Side-Chain Swaps in a Minibinder Against a Blue Copper Protein

The target is a blue (type 1) copper domain-containing protein from an Actinomycetes bacterium, and the chain shown may be a single domain of it.

Target sequence: MTRVKGRAVVMLALSTCLTFGTSGVADAVTVGVRGIFNGTRFVWSPQTRSIVPGTTIRWRAIDGSHNVKSRGSNWSYFRNLPSGTSVARTFNRRGTFRYYCTIHGRVSNGVCSGMCGRIVVS

The site is a stretch of β-strands and neighboring loops. It mixes nonpolar side chains, such as Val29, Val31, Val52 and Ile62, with the positive charges of Arg34, Arg49 and Arg60, the negative charge of Asp63, and polar groups such as the hydroxyl of Ser50. The binder is a 67-residue miniprotein of two helices joined by a loop.

Starting binder: MEETIRELQAVEAQVDEVIDEKKRAGLPPSSPEAQAYLRLIAEIDAKLEALAQRLIREAQQQQQQQQ

Computed backbone of the complex, before any changes:
């Protein structure tokens, strides 16, 4: 019965503008990456997510509690991700942005094992 | 490009609906039903990846045409 709050009314109001169908180029979109239990271990699903610049990634804790911790020198990010919650970040710069969950993933000698993932912005 | 964005948004909404359905079901994480939902989510994510690759190509082509 109760719908997701929020945006339907605003979008309808925008649709009444006399747009001649010109806009709508690579506007920001949101796509997900999920922490799941795959029957054997916790993983990011998908492990690699490809996006255009301006895209927002939403990490969601579907199974278990996690965090998102950046790897590499090209970015800095850390957020806790309790079960059933999400966090988001918009990626404006091209590159590969690696991360892992420090609870279920491990970085040793520069190698990530376990719950590791990456965002490829092209 | 606008059509690819619309498709991507629609497929993202589809995966969110499947996730919400799984949450409502309250299944044990290792159950066969929970695993079936996760396989469906992975299949939808593969479609999202294909759409993302199309969008990347379209954006690069648009930039090249501006030159």
């Amino acid at each position: 019965m109760t719908r997701v709050k929020g945006r339907a009314v605003v979008m309808l109001a925008l649709s009444t503008c006399l747009t001649f169908g010109t806009s709508g180029v690579a506007d920001a979109v949101t796509v997900g990456v999920r922490g799941i239990f795959n029957g054997t271990r916790f993983v990011w699903s998908p492990q690699t997510r490809s996006i255009v610049p301006g895209t927002t990634i939403r990490w969601r804790a579907i199974d278990g509690s996690h965090n998102v911790k950046s790897r590499g020198s090209n970015w800095s990010y850390f957020r806790n991700l309790p079960s059933g919650t999400s966090v988001a970040r918009t990626f404006n710069r091209r590159g590969t942005f690696r991360y892992y969950c420090t609870i279920h993933g491990r970085v040793s000698n520069g190698v990530c094992s376990g719950m590791c993932g990456r965002i490829v912005v092209s | 490009m606008e059509e690819t964005i619309r498709e991507l948004q629609a497929v993202e909404a589809q995966v969110d609906e499947v996730i919400d359905e799984k949450k409502r079901a309250g299944l044990p994480p290792s159950s066969p039903e929970a695993q079936a939902y996760l396989r469906l989510i992975a299949e939808i994510d593969a479609k999202l990846e294909a759409l993302a690759q199309r969008l990347i190509r379209e954006a690069q082509q648009q930039q090249q045409q501006q030159q």

All structures and outcomes here come from a computer model's assessment of the interface, and none has been measured. Each variant is built on the best design so far, called the incumbent, and is compared with it.

Variant 1. The swap Q60I, late in the binder's second helix, leaves predicted affinity about the same. The binder's Gln60 only grazes the target's Ser122, and isoleucine makes no lasting contact in its place. A nonpolar side chain helps binding when it has a surface to bury itself against, and this position seems to offer none. The starting design remains the incumbent.

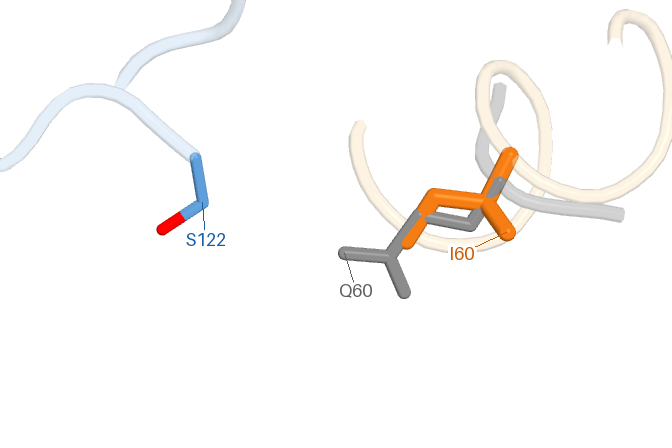
Q60I near the target's Ser122, with the old side chain in gray, the new one in orange and target residues in blue. In every panel, a dashed line is a polar contact in that particular model; the text counts only contacts that most of the models share.

Variant 2. With L48I, in the middle of the second helix, predicted affinity is essentially unchanged. The binder's Leu48 rests against the target's Arg49, and isoleucine does likewise. Although arginine ends in a charge, its stalk is hydrocarbon and can serve as a packing surface, which apparently suits either isomer. Leucine is retained.

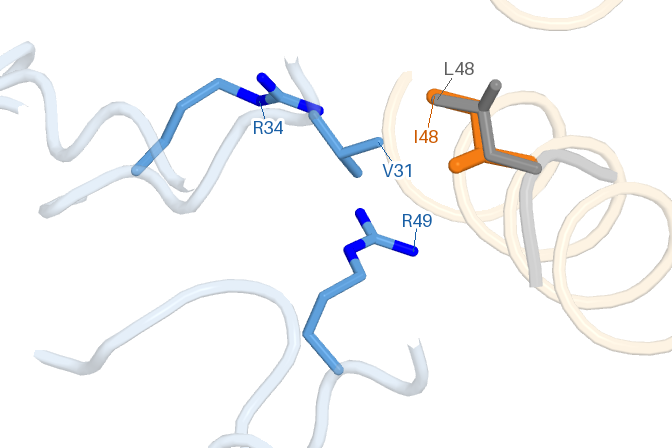
L48I with the target's Val31, Arg34 and Arg49.

Variant 3. Q63E, near the end of the second helix, gives higher predicted affinity. The binder's Gln63 merely brushes the target's Arg94, whereas glutamate forms a salt bridge with it. The two side chains are almost the same size, so the likely source of the gain is a negative charge placed within reach of a positive one. Elsewhere, the binder's Gln35 acquires a hydrogen bond to the backbone of the target's Asn38, which may also contribute. This variant becomes the incumbent.

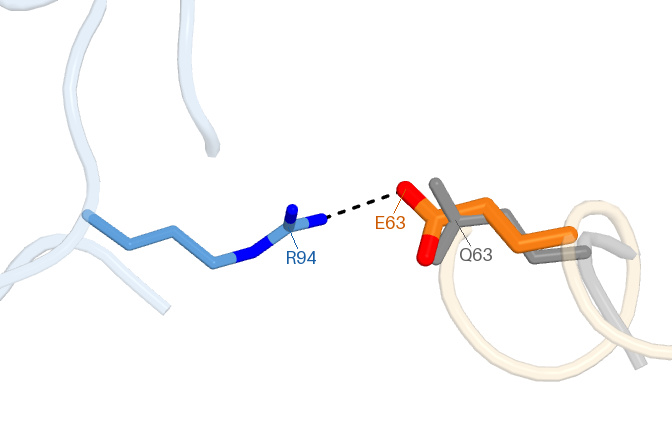
Q63E with the target's Arg94.

Variant 4. Predicted affinity is much lower after E49Q, in the second helix. The binder's Glu49 hydrogen-bonds to both the backbone and the side chain of the target's Ser50. Glutamine keeps neither interaction and has only glancing contact with the target's Arg49. The binder's Gln53 also loses its hydrogen bond to Ser50, and a new salt bridge from the binder's Asp16 to the target's Arg58 does not compensate. A carboxylate accepts hydrogen bonds more strongly than an amide does, which may be why matching the size of glutamate is not enough. Glu49 stays.

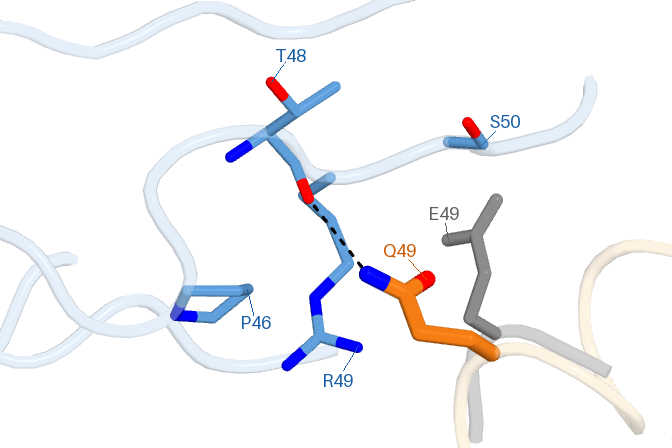
E49Q with the target's Pro46, Thr48, Arg49 and Ser50.

Variant 5. The swap L48K makes predicted affinity much lower. In the incumbent, the binder's Leu48 lies against the target's Arg49. With lysine, the model finds no reliable way to seat the binder, so there are no new contacts to interpret. A reasonable inference is that a position content with leucine or isoleucine cannot take a positive charge so close to an arginine. The swap is discarded.

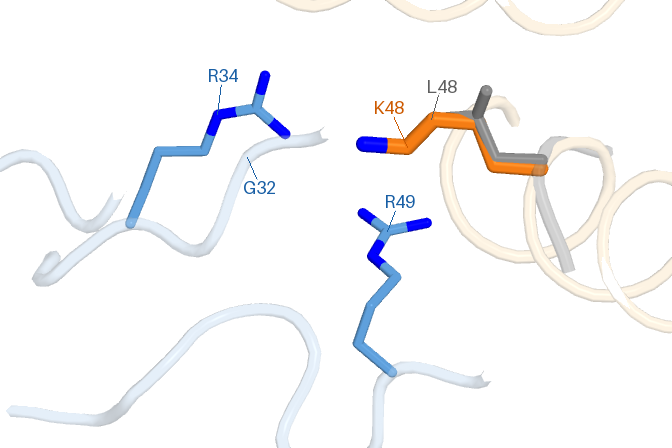
L48K laid onto the incumbent's pose, with the target's Gly32, Arg34 and Arg49.

Variant 6. S30D, in the binder's connecting loop, makes no appreciable difference to predicted affinity. Serine here skims the target's Gly39, and aspartate finds no consistent partner. Other contacts rearrange: the binder's Glu12 gains a salt bridge to the target's Arg49, its Asp45 loses those to Arg34 and Arg49, and its Val15 leaves Arg34. The flat outcome suggests that the acidic groups around these arginines can trade partners at little net cost. The incumbent stands.

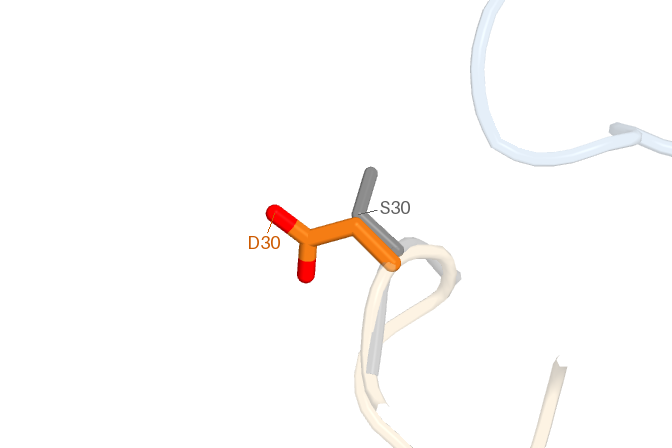
S30D with the old binder laid onto the new pose, where no target residue is close enough to be drawn.

Variant 7. For D16L, in the first helix, predicted affinity is much lower. The binder's Asp16 forms salt bridges with the target's Arg34 and Arg60, and the leucine variant has no dependable modelled pose. Leucine can neither balance the arginines' charge nor accept their hydrogen bonds, so the swap probably leaves a strongly positive patch without a central partner. Asp16 is kept.

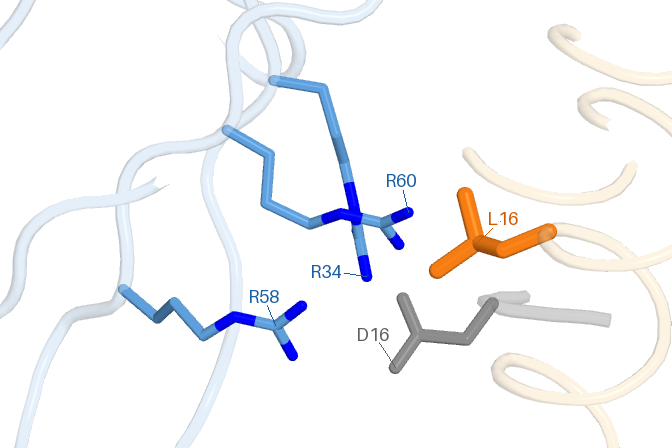
D16L laid onto the incumbent's pose, with the target's Arg34, Arg58 and Arg60.

Variant 8. E49I yields a much lower predicted affinity. The hydrogen bonds from the binder's Glu49 to the target's Ser50 give way to a faint contact between isoleucine and the target's Arg49. The damage spreads along the second helix, where Gln35, Asp45 and Gln53 lose their contacts with the target's Asn38, Pro46 and Ser50, respectively. Isoleucine has no polar group to offer the serine, and the wider losses suggest that glutamate helps hold this helix in place. The incumbent is unchanged.

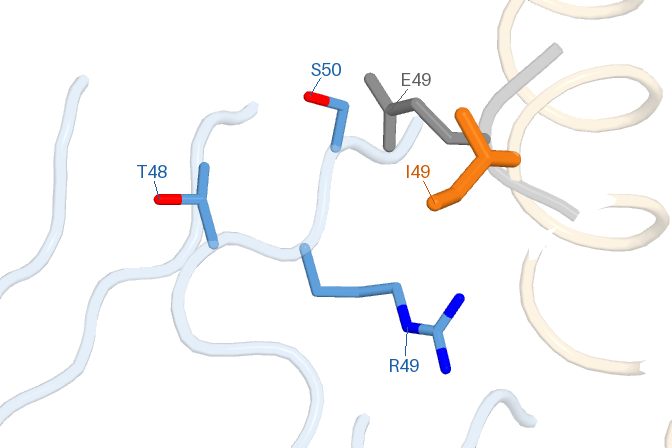
E49I with the target's Thr48, Arg49 and Ser50.

Variant 9. L8F and K22I, made together in the first helix, lower predicted affinity. Phenylalanine at binder position 8 sits against the target's Val31, as leucine does. Isoleucine at position 22 gives up lysine's salt bridge to the target's Asp63 and makes no stable contact. The binder's Lys23 takes over the pairing with Asp63, while its Asp20 loses a salt bridge to the target's Arg60. The bulkier ring, the missing charge or both could be responsible, and neither swap is carried forward.

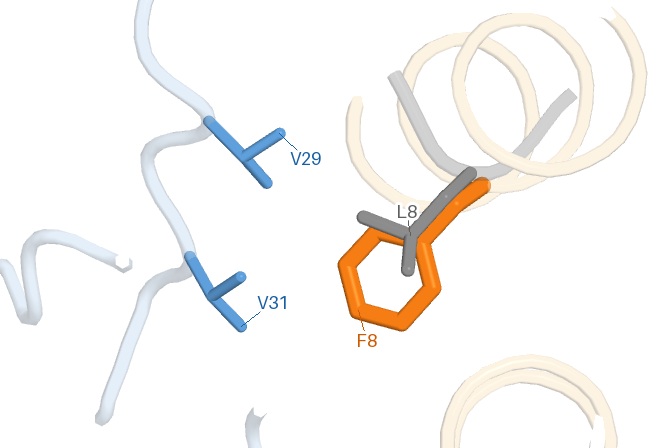
L8F with the target's Val29 and Val31.

Variant 10. When D45L and E49D are combined in the second helix, predicted affinity is much lower. The binder's Asp45 has salt bridges to the target's Arg34 and Arg49 and lies against Pro46, but leucine only leans on Arg34. Aspartate at binder position 49, one carbon shorter than glutamate, pairs with the target's Arg49 instead of bonding to Ser50. The binder shifts, its Val15 and Ile19 leaving the target's Arg34 and its Pro29 leaving Phe37. The cost cannot be divided between the swaps, although keeping a negative charge at position 49 does not by itself preserve the Ser50 contact. Both are dropped.

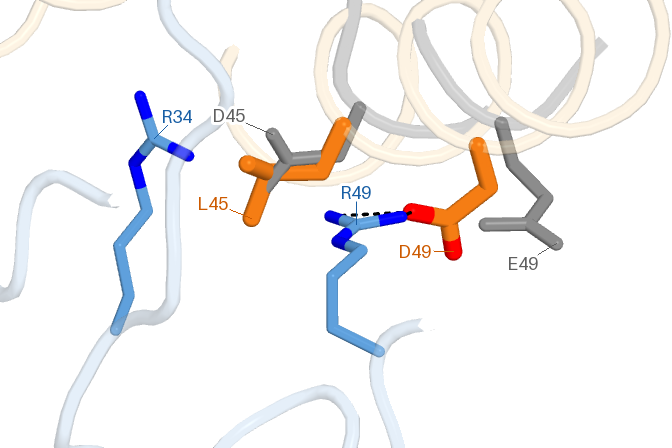
D45L and E49D with the old binder laid onto the new pose, showing the target's Arg34 and Arg49.

Variant 11. Under the swap E49L, predicted affinity falls far below the incumbent's. Where the binder's Glu49 bonds to the target's Ser50, leucine has no persistent contact. The binder moves, and its Gln35 and Gln53 lose their hydrogen bonds to the target's Asn38 and Ser50. Glutamine, isoleucine, aspartate and leucine have now all failed to engage Ser50 from this position, which implies that both the reach and the carboxylate of glutamate matter. Glu49 remains.

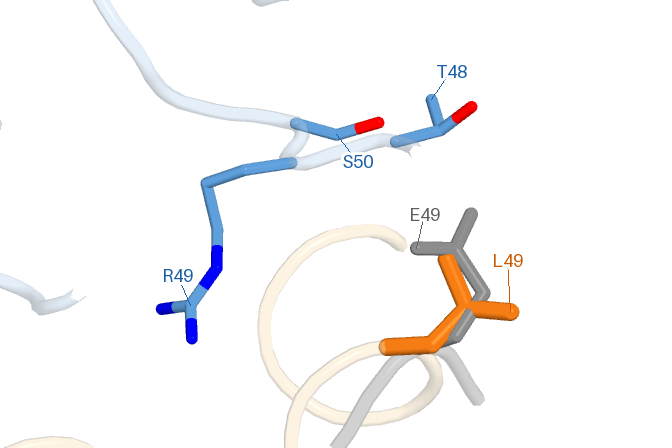
E49L with the target's Thr48, Arg49 and Ser50.

Variant 12. The first-helix pair E12T and D16P has much lower predicted affinity. The binder's Glu12 lies on the target's Val31, hydrogen-bonds to the backbone of Gly32 and forms a salt bridge with Arg34, whereas threonine just skirts Thr30 and Val31. Proline at binder position 16 gives up the salt bridges to Arg34 and Arg60 and makes no lasting contact. Having no backbone NH, it may also distort the helix. In the shifted pose, the binder's Leu38 meets the target's Ile36, but its Ile5 and Asp20 part from Val29 and Arg60. Variant 7 suggests that losing Asp16 could be enough to explain the result, so threonine cannot be judged separately. Neither swap is kept.

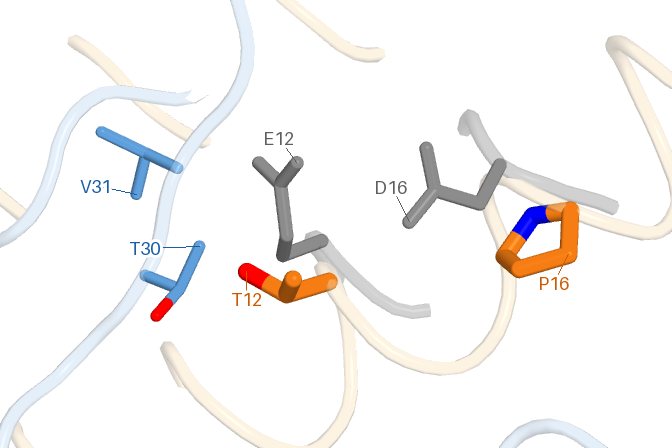
E12T and D16P with the old binder laid onto the new pose, showing the target's Thr30 and Val31.

Variant 13. I5M, near the start of the first helix, holds predicted affinity roughly level. Isoleucine and methionine both nestle against the target's Val29. This contact seems to call for a nonpolar surface without demanding a particular shape. The incumbent keeps Ile5.

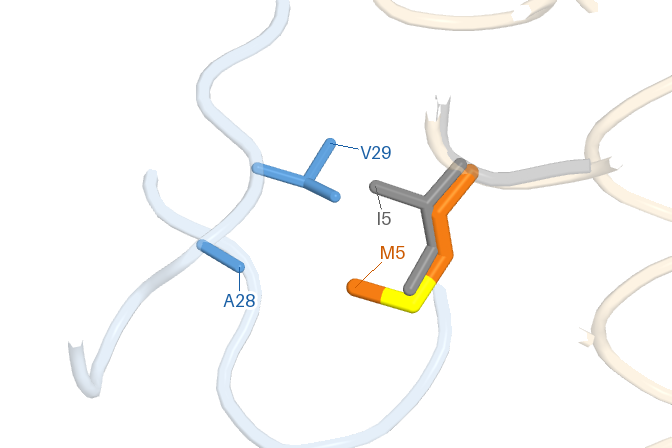
I5M with the target's Ala28 and Val29.

Variant 14. Predicted affinity is higher with E12N. Asparagine preserves the contacts of the binder's Glu12 with the target's Val31 and the Gly32 backbone, replaces the salt bridge to Arg34 with a hydrogen bond, and adds a hydrogen bond to the backbone of Thr30. An exposed strand edge presents both NH and carbonyl groups. An amide can donate as well as accept hydrogen bonds, so it plausibly matches that edge better than a carboxylate, which can only accept. This variant is the new incumbent.

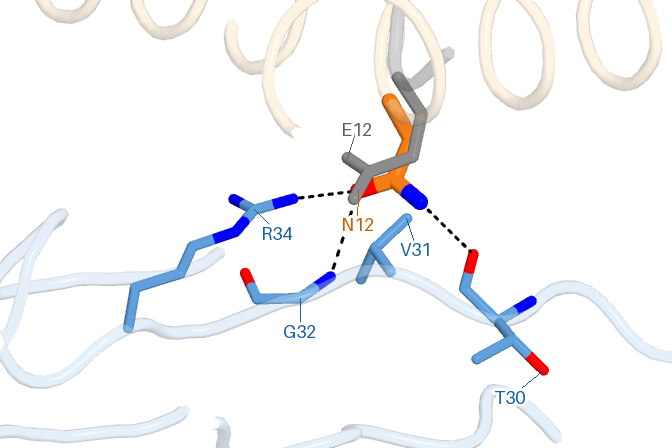
E12N with the target's Thr30, Val31, Gly32 and Arg34.

Variant 15. Together, L8I and K22R raise predicted affinity. The binder's Leu8 sits against the target's Val31, while isoleucine touches Val29 and Val31 only lightly. Lys22, which in the current incumbent hardly reaches the target's Asp63, gives way to an arginine that forms a salt bridge with it. The binder's Asn12 also gains a backbone hydrogen bond to the target's Arg34, and its Lys23 settles against Ile62, though its Asp45 loses the salt bridge to Arg34. Arginine's long reach and broad charged group offer a plausible explanation, but neither swap is tested alone. Both enter the incumbent.

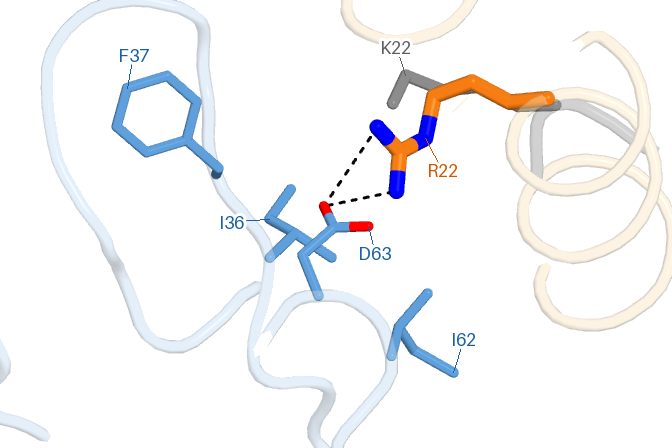
K22R with the target's Ile36, Phe37, Ile62 and Asp63.

Variant 16. After D20F, in the first helix, predicted affinity is about where it was. The binder's Asp20 forms a salt bridge with the target's Arg60, whereas phenylalanine lies against Ile62. The binder's Asp16 loses its own bridge to Arg60 as well. New nonpolar contact may offset the lost charge pairing, or Arg60 may be the less important of Asp16's partners. The swap is not adopted.

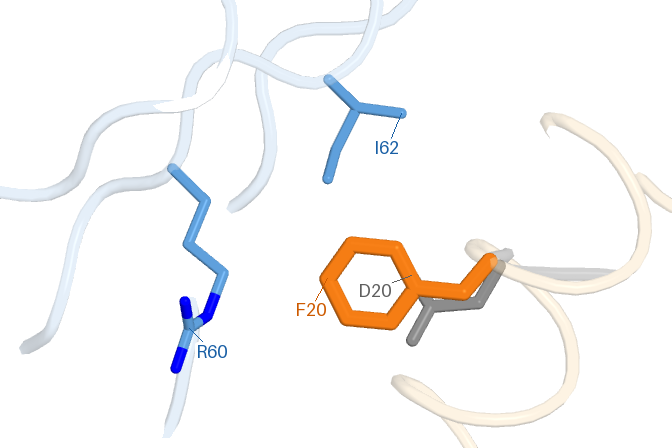
D20F with the target's Arg60 and Ile62.

Variant 17. The swap D45E brings no clear change in predicted affinity. The binder's Asp45 now pairs only with the target's Arg49, and the longer glutamate keeps that salt bridge while also reaching Arg34 and lying against Pro46. The contacts do not explain why these additions bring no gain. Asp45 is retained.

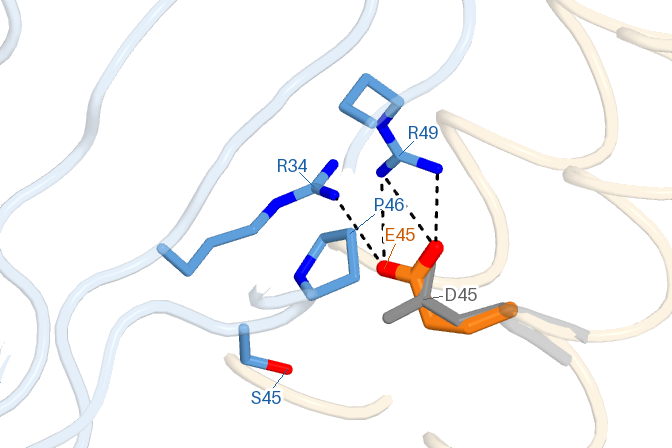
D45E with the target's Arg34, Ser45, Pro46 and Arg49.

The best design overall is variant 15, which carries L8I, E12N, K22R and Q63E. Its predicted affinity is much higher than that of the starting binder, and its interface is modelled with confidence.

Final binder: MEETIREIQAVNAQVDEVIDERKRAGLPPSSPEAQAYLRLIAEIDAKLEALAQRLIREAQQQEQQQQ

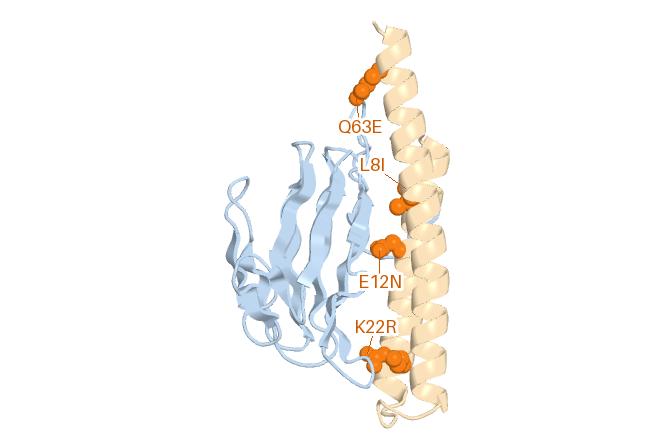
The final complex, with the target in pale blue, the binder in pale orange and the side chains that differ from the start as orange spheres.

Against this target, the predictions favor a binder with well-placed polar side chains on both helices. On the first, they favor aspartate at position 16, facing the target's Arg34 and Arg60, and asparagine at 12, bonding to the strand around Gly32. Arginine at 22, opposite Asp63, is favored in combination with isoleucine at 8. On the second helix, they favor glutamate at 49 for the target's Ser50, supported by the binder's Gln53, and glutamate at 63 for Arg94. Position 48 suits leucine or isoleucine against the target's Arg49.

There is more latitude at binder position 5, which takes isoleucine or methionine, at 20, which takes aspartate or phenylalanine, and at 45, which takes either acidic residue. The swaps tried at the peripheral positions 30 and 60 change little. The predictions argue against placing a positive charge at 48, removing the acid at 16, or replacing Glu49, even with a side chain as similar as glutamine.